The target is a haloacid dehalogenase from Rhodospirillales.

Target sequence: MAAGRYDAVLCDLLTGLLNSWDLWDAAAGGEAPGRRWRMAYLRVTFAQPGPYVSYEDLVREAARQEDISEAAVQALFDGYGELRPWPGVAETLTAVQTRGMSVGVVTNCSVALGKKAVAGVGVDFDAVTIAETSGWYKPNPKAYAAGLAALGTTAERTLYVAGSPFDIAGAHKAGMDVFWHNQAGMAPGDGGAPVVMDARTFAPLLGFLN

Starting minibinder sequence: LLENLTEKEKEFLRAMQKAHNEGKLAKIFDIADDYLEEEEDPEKKRTLAQLFGDFAEALQRYFEEGEPVNFLN

Backbone model:
């Protein structure tokens, strides 16, 4: 049985554990078109209040708005099985499980692509909660609630591993403390959603958990 | 663009801008939830949601590059 503050760790997948943004850039043929595409994806996703809309449809709409070809969209989707975790992710999360804590995922994705991406992490997750299955995208509270329920834990006993500032705010609003895997060195979206740690690398998570 | 916004839509953007200027990202979500829940007209709700999407994109640029968020200038 785990001792200490937390019983579980709940993770973002596509930026928190995996380097997915490089895949968008490669598929789009460069950093500039890839970035326009990812920004449009964010915009269209946040403009869709309510239950899950196809992840692939949102990606394609973003591509249409930014003049990204269907070939690039297909290359992105084909590459989901080749996503790789950030350094130290698999080893750290496996060590967390060895200490008796549950480890889960909450990801804004389809089942088809999300399953491919999860397999690339190299961790036998205790629960994988995908937006297509739960019916809700983060930062909707129902997305986090589904992940907590799947792990059999409460927000107060769970540390959230975030990749993006929006996920920090969403997870904190859901009642979880947040460890920010800030690999990109983004400016803190701080003030209203403090993190317990802002780390450029993943290994500090294990020391933080005791 | 922003010139055709209703006073409520301008108020929405101002509220989110103020929360951003205070460094209160979670408060921006609360503001969006409140305005979207209050609005009963589906077309007006869609416009508010689109404004939130535009604001979120601007926030991401700020987080990545420090690009100032400034919707009503």
């Amino acid at each position: 049985m785990a001792a200490g503050r937390y019983d579980a760790v709940l993770c973002d997948l596509l930026t928190g554990l995996l380097n997915s943004w490089d895949l968008w850039d490669a598929a789009a043929g460069g950093e500039a078109p890839g970035r326009r595409w990812r920004m449009a994806y964010l915009r269209v996703t946040f403009a869709q209040p309510g239950p899950y809309v196809s992840y692939e449809d949102l990606v394609r709409e973003a591509a249409r708005q930014e003049d990204i070809s269907e070939a690039a969209v297909q290359a992105l989707f084909d590459g989901y099985g080749e996503l790789r975790p950030w350094p130290g992710v698999a080893e750290t999360l496996t060590a967390v499980q060895t200490r008796g804590m549950s480890v889960g995922v909450v990801t804004n994705c389809s089942v088809a692509l999300g399953k491919k991406a999860v397999a690339g992490v190299g961790v036998d997750f205790d629960a994988v909660t995908i937006a297509e299955t739960s019916g809700w995208y983060k930062p909707n509270p129902k997305a986090y609630a589904a992940g907590l329920a799947a792990l059999g834990t409460t927000a107060e006993r769970t540390l959230y591993v975030a990749g993006s500032p929006f996920d920090i705010a969403g997870a904190h609003k859901a009642g979880m403390d947040v460890f920010w895997h800030n690999q990109a060195g983004m400016a803190p979206g701080d003030g209203g959603a403090p993190v317990v740690m802002d780390a450029r690398t993943f290994a500090p998570l294990l020391g933080f958990l005791n | 663009l922003l010139e055709n916004l209703t006073e409520k839509e301008k108020e929405f953007l101002r509220a989110m801008q103020k929360a951003h200027n205070e460094g209160k990202l979670a408060k921006i979500f609360d503001i969006a939830d409140d305005y979207l829940e209050e609005e009963e007209d589906p077309e007006k709700k869609r416009t508010l949601a689109q404004l939130f999407g535009d604001f979120a994109e601007a926030l991401q640029r700020y987080f990545e590059e420090g690009e100032p968020v400034n919707f009503l200038n």

All structures and binding changes described here are computed predictions rather than experimental observations.

## Candidate 1

Once D30E + A49L + Q50L is introduced, the predicted interaction weakens sharply. In the starting binder, Asp30 forms a salt bridge with target Lys173, Ala49 rests against target Ala47 and Pro49, and Gln50 grazes Ala47. The variant has no reliable placement, so we cannot read its contacts. Leucine may crowd the alanine's site, but any of the mutations could be responsible.

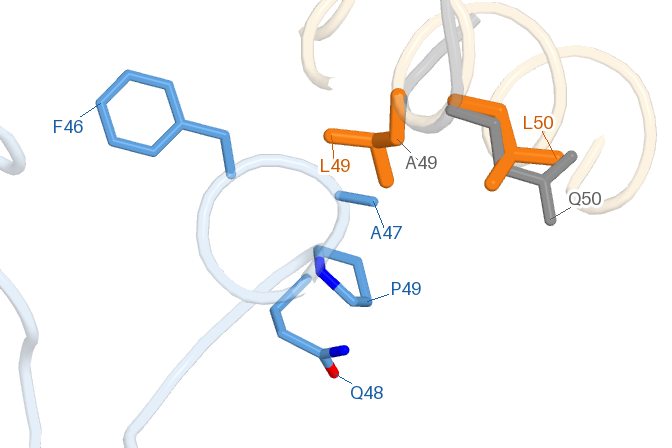
A49L and Q50L near target Ala47 and Pro49, with old side chains gray, new ones orange and target residues blue. Each close-up shows one of several predicted models, with close polar atoms joined by dashes; the text counts only contacts that most of the models share.

## Candidate 2

For F52W + E57Y + F63V, the prediction is weaker binding. Binder Trp52 keeps the contact with target Phe46, while Tyr57 still lies against target Met39 and Arg43 but cannot form glutamate's salt bridge to the arginine.

Binder Phe63, in helix 3, touches target Pro165, Phe166, Met186 and Gly189 and makes a backbone hydrogen bond to Ala187. Valine retains only Pro165, and binder Leu25 and Ala56 also lose nonpolar contacts. Removing the ring is a plausible cause, though it is not tested alone.

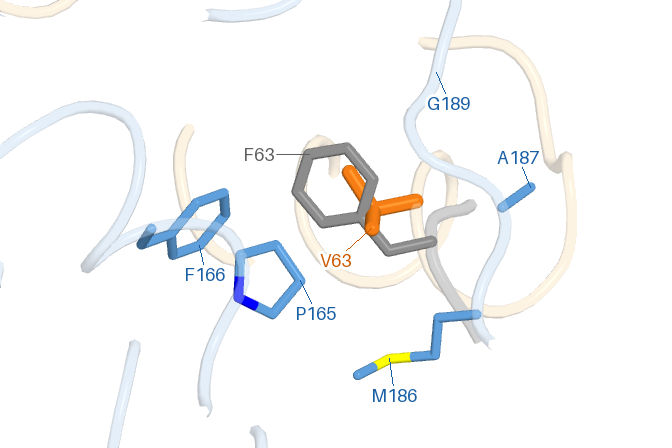
F63V beside target Pro165, Phe166 and Met186.

## Candidate 3

The binder bearing F29H + G53A + E65Y is predicted to engage the target far less tightly than the best design so far, still the starting one. No dependable complex emerges. Binder Phe29, in helix 2, normally covers target Phe46, Pro139, Phe166, Ala169 and Gly170, a nonpolar patch that probably suits histidine poorly. The candidate also adds a methyl group at binder Gly53, close to the target, and removes Glu65's salt bridge to target Arg35.

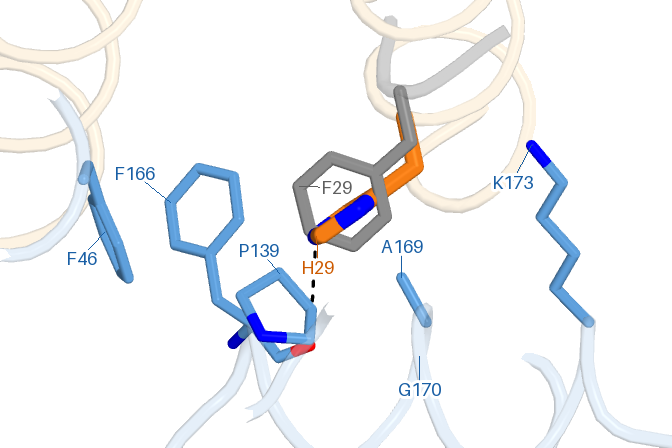
F29H among target Phe46, Pro139 and Phe166.

## Candidate 4

The computed affinity with E57Q about equals that of the best design so far. Binder Gln57 gives up the salt bridge to target Arg43, keeps its packing on Met39 and Arg43, and gains a hydrogen bond to the Met39 backbone. An amide can donate a hydrogen bond where a carboxylate cannot, and the trade seems even. The starting design stays.

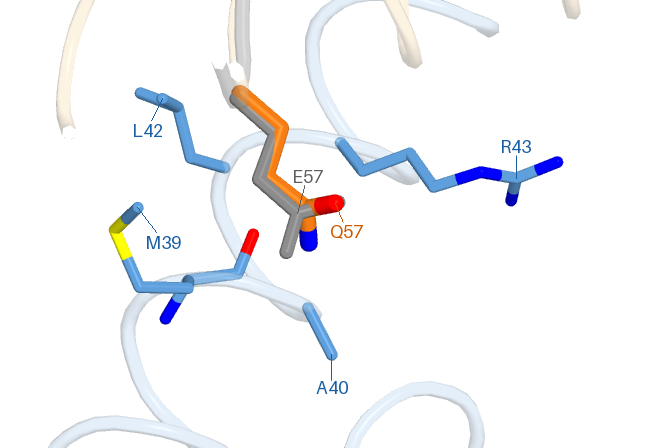
E57Q beside target Met39 and Arg43.

## Candidate 5

Against the target, G23F + F29W + F52L is predicted to perform worse than the best design so far. In a binder loop, Phe23 adds contact with target Gly191 and preserves the backbone hydrogen bond to Gly192. Binder Trp29 keeps most of phenylalanine's partners but loses Gly170, and Leu52 hardly reaches target Phe46. Poorer coverage of this aromatic surface may outweigh the loop's gain.

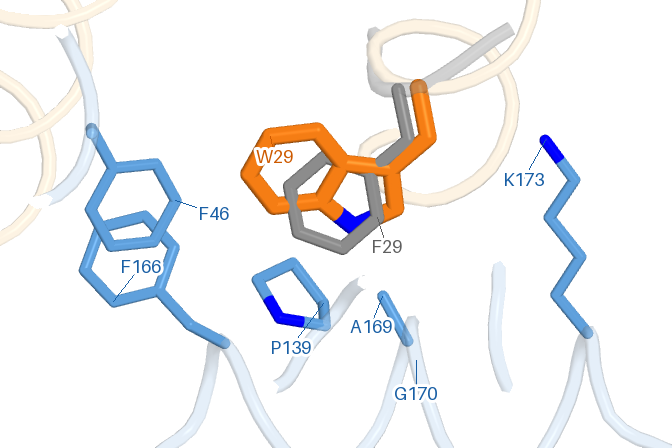
F29W near target Phe46, Phe166 and Gly170.

## Candidate 6

With E57Q + R61Y + E65D in place, the modelled interaction strengthens. Binder Gln57 again bonds to the backbone of target Met39, and Asp65 preserves the salt bridge to target Arg35. Binder Arg61 had put a positive charge beside that same arginine, whereas Tyr61 lays a neutral ring against both Arg35 and Met39.

Since E57Q alone changes little, relief of that repulsion is an attractive explanation, although R61Y is not isolated. All three mutations carry forward.

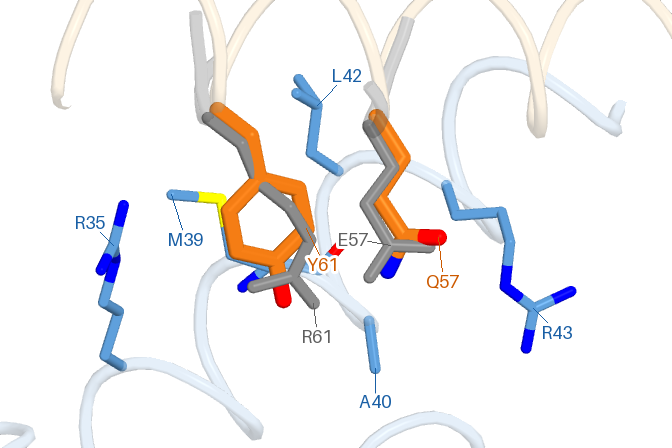
E57Q and R61Y along target Arg35, Met39 and Arg43.

## Candidate 7

The computed verdict on Q60M + Y61E + E64A is strongly destabilizing for binding. In the best design so far, binder Gln60 sits against target Met39, Leu42 and Phe166, while Glu64 touches target Trp21 and Met186 and pairs with Arg35. The variant finds no convincing pose. Losing both the Tyr61 ring and the Glu64 side chain could strip too much from this end of helix 3.

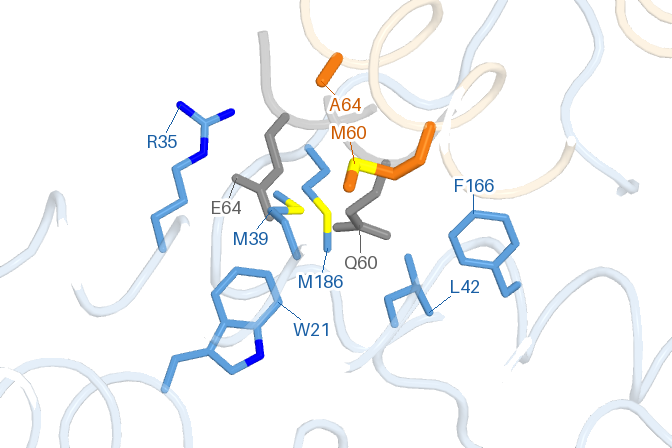
Q60M and E64A laid onto the earlier design's pose, near target Trp21, Arg35 and Met39.

## Candidate 8

A binder carrying F52W + L59N is expected to hold the target much more loosely than the best design so far, and its position becomes uncertain. Binder Phe52 and Leu59 previously met target Phe46 and Phe166, respectively. Tryptophan kept its contact in candidate 2, so I suspect the polar asparagine facing an aromatic ring, without being able to clear F52W.

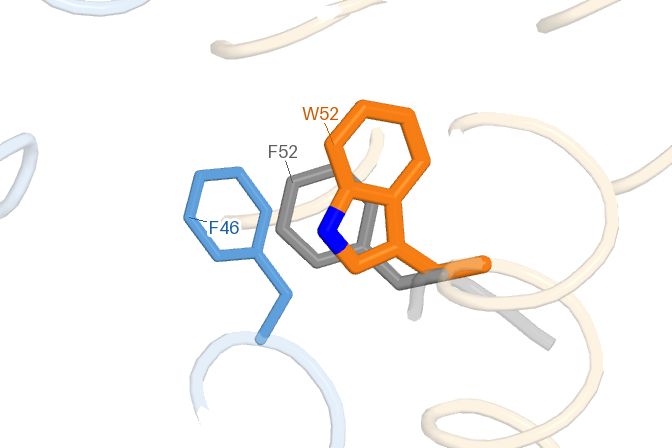
F52W laid onto the earlier design's pose beside target Phe46.

## Candidate 9

The affinity predicted for Q60F + E64Q trails that of the best design so far. Binder Phe60 keeps glutamine's partners and also reaches target Trp21 and Met186. Binder Gln64 still touches those same residues but loses the salt bridge to target Arg35. More nonpolar contact is not enough here, perhaps because the charge pair matters more or the ring fits awkwardly.

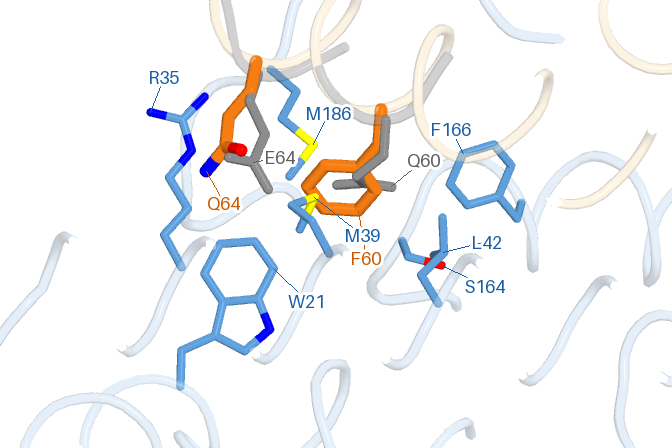
Q60F and E64Q near target Trp21, Arg35 and Met186.

## Candidate 10

The D33E + A49H + Y62K variant fares far worse in the prediction than the best design so far. Binder Glu33 keeps the salt bridge to target Lys173, and His49 still meets target Ala47 and Pro49. Binder Lys62 loses tyrosine's contact with target Gly189, and Gln60 slips off target Phe166. These modest changes do not readily explain so large a drop.

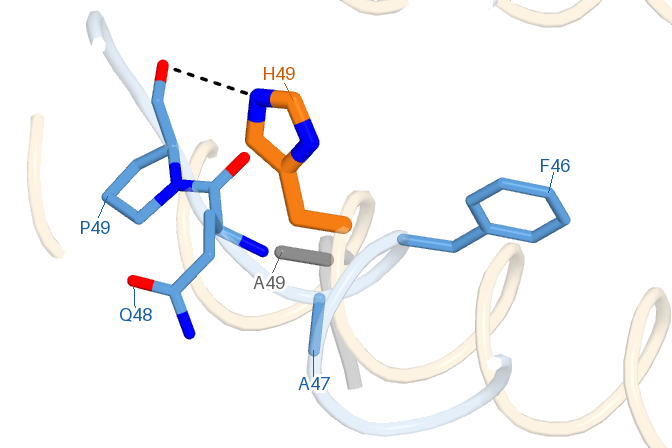
A49H beside target Ala47 and Pro49.

## Candidate 11

Introducing A49V + D54P greatly weakens the predicted interaction and leaves no trustworthy pose. Binder Asp54 only brushed target Arg43, but it lies within helix 3, where proline would remove a backbone hydrogen bond and could bend the helix. Branched valine may also fit badly where binder Ala49 met target Ala47 and Pro49.

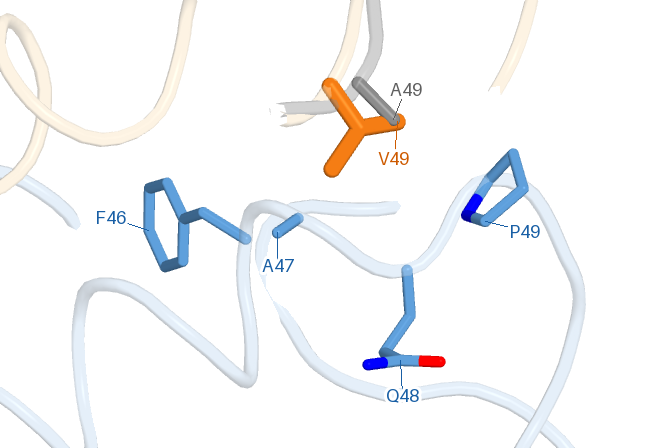
A49V laid onto the earlier design's pose near target Ala47 and Pro49.

## Candidate 12

A26F is computed to be roughly neutral for binding. Binder Ala26, in helix 2, scarcely contacts target Ala169 and Lys173, while phenylalanine spreads over Pro165, Ile168, Ala169, Ala193 and Pro194. The contacts do not show why the extra surface brings no benefit, and the mutation is not kept.

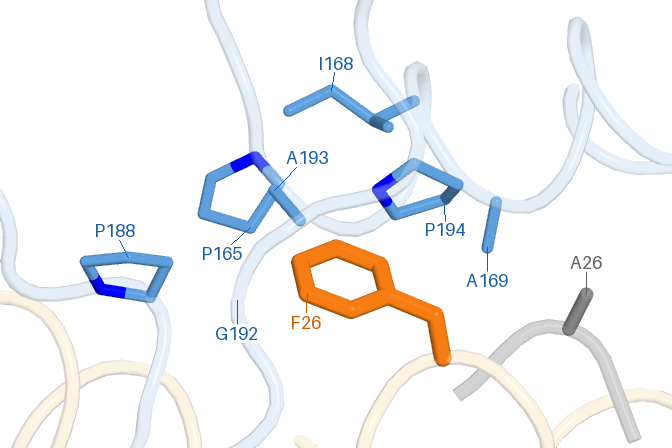
A26F near target Pro165, Ile168, Ala169 and Pro194.

## Candidate 13

The binder with N21D is predicted to engage the target more tightly than the best design so far. Neither asparagine nor aspartate at this helix 1 position makes steady contact with the target, and elsewhere binder Tyr62 loses its contact with target Gly189. An effect on overall charge or on the binder's own fold is possible, but the contacts offer no explanation. N21D carries forward.

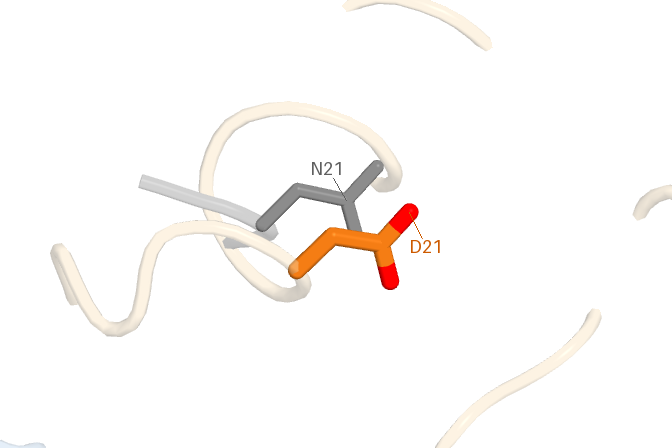
N21D, with no target residue close enough to be drawn.

## Candidate 14

With A56M, the expected affinity falls far below that of the best design so far. Binder Ala56 tucks against target Phe46 and Phe166, and the methionine variant cannot be placed with confidence. As this is the only mutation, the likely reading is that those rings leave too little room for a long side chain, even a hydrophobic one.

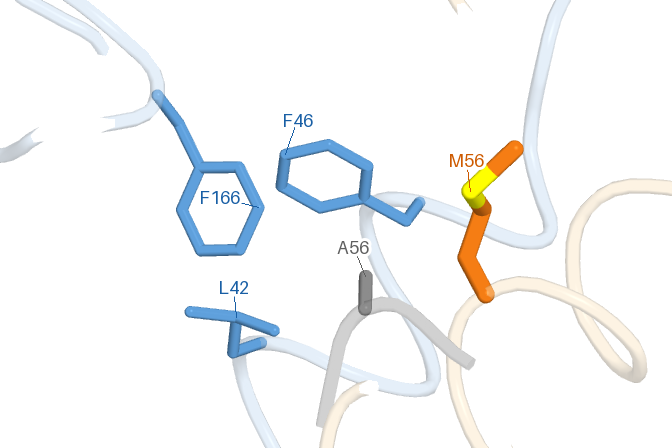
A56M laid onto the earlier design's pose near target Leu42, Phe46 and Phe166.

## Candidate 15

Against the target, Q57E + D65E is modelled as much poorer than the best design so far, with no settled pose. By now binder Gln57 hydrogen-bonds to both target Arg43 and the Met39 backbone, and Asp65 pairs with target Arg35. Both mutations restore starting residues, and the swap at 57 was neutral in candidate 4. Their effect therefore seems to depend on context, which now includes binder Tyr61 and Asp21.

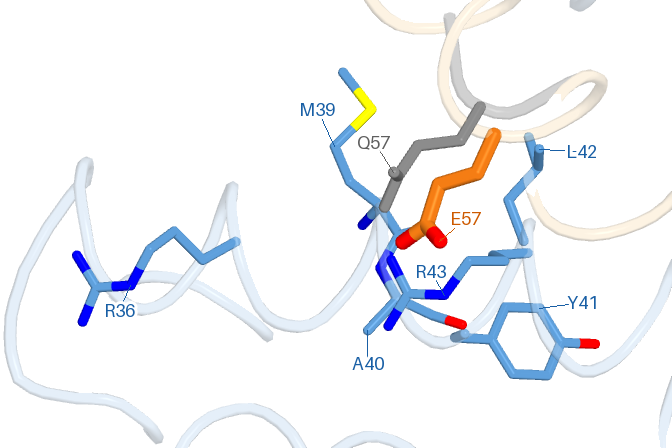
Q57E laid onto the earlier design's pose beside target Met39 and Arg43.

## Candidate 16

Once A49V + A56S + E64Y is introduced, computed binding drops steeply and the arrangement of the complex is in doubt. Binder Glu64 had been pairing with both target Arg35 and Arg38, which tyrosine cannot do. Serine also brings a hydroxyl to the site facing target Phe46 and Phe166, and valine enlarges binder position 49. Each could contribute.

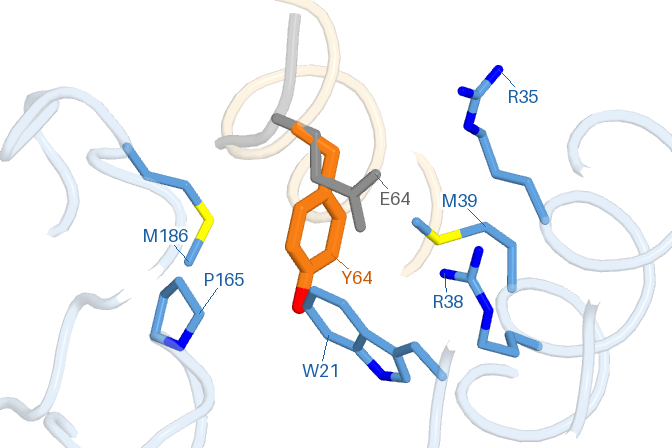
E64Y near target Trp21, Arg35 and Arg38.

## Candidate 17

For Q57N, the predicted verdict is a large loss of binding. Binder Asn57 keeps the hydrogen bond to the target Met39 backbone and still touches Arg43, but loses the packing on Met39 and the hydrogen bond to Arg43. The amide is the same, only one methylene closer to the backbone, so reach appears to matter.

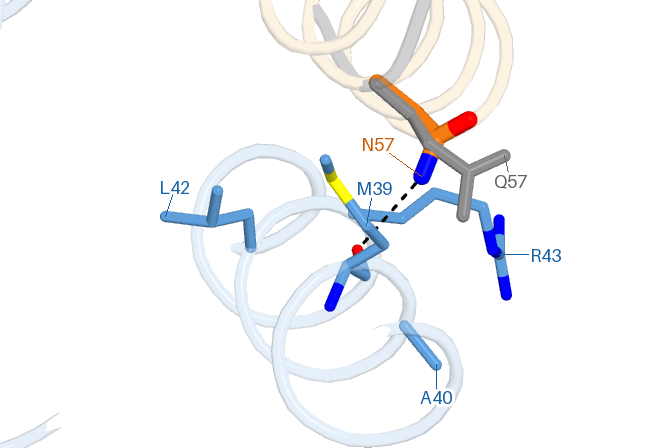
Q57N beside target Met39 and Arg43.

## Candidate 18

The binder bearing A32K + D54M is expected to bind more tightly than the best design so far. Binder position 32 has no steady target contact before or after. At binder position 54, aspartate's glancing contact becomes methionine packing against target Arg43, plausibly along the arginine's aliphatic stem. Methionine also favors helices, but the two mutations are not separated, and both are kept.

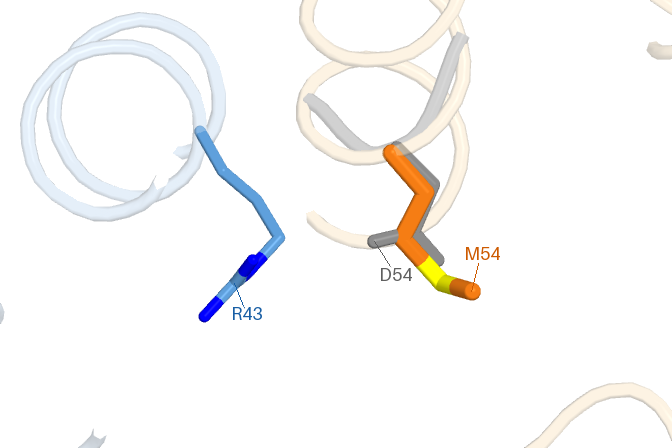
D54M beside target Arg43.

## The final design

Candidate 18 is the best overall, with a confidently modelled interface and predicted binding far stronger than at the start. It carries N21D + A32K + D54M + E57Q + R61Y + E65D.

Final sequence: LLENLTEKEKEFLRAMQKAHDEGKLAKIFDIKDDYLEEEEDPEKKRTLAQLFGMFAQALQYYFEDGEPVNFLN

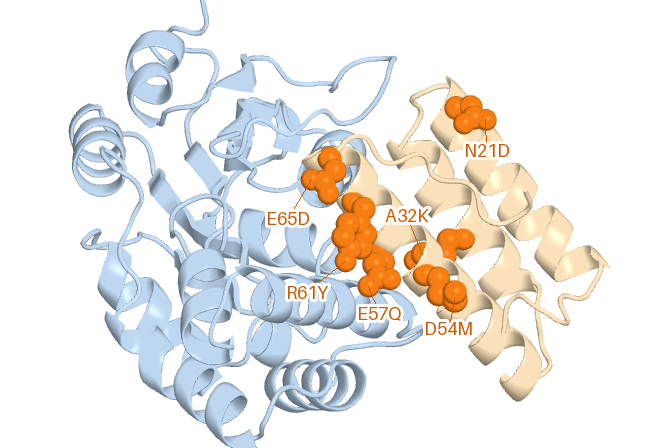
The final complex, with the target pale blue, the binder pale orange and side chains that differ from the start as orange spheres.

## What this target wants

The predictions favor nonpolar cover over target Phe46, Pro165 and Phe166, supplied by binder Leu25, Phe29, Phe52, Leu59 and Phe63. Alanine suits binder position 56, where methionine alone is very costly. It is also the safest choice at 49, although larger residues there appear only alongside other mutations.

Along target Met39 and Arg43, the favored binder has glutamine at 57 and 60 and methionine at 54. Near target Arg35 and Arg38, it has a neutral ring at 61 and acids at 64 and 65, while binder Asp30 pairs with target Lys173.

The predictions argue against shortening Gln57 and, less directly, against a positive charge beside Arg35, polar or smaller replacements for the large nonpolar residues, and proline within helix 3. Added contact is no guarantee of better predicted binding, as A26F shows, and N21D shows that a position with no steady contact can still matter.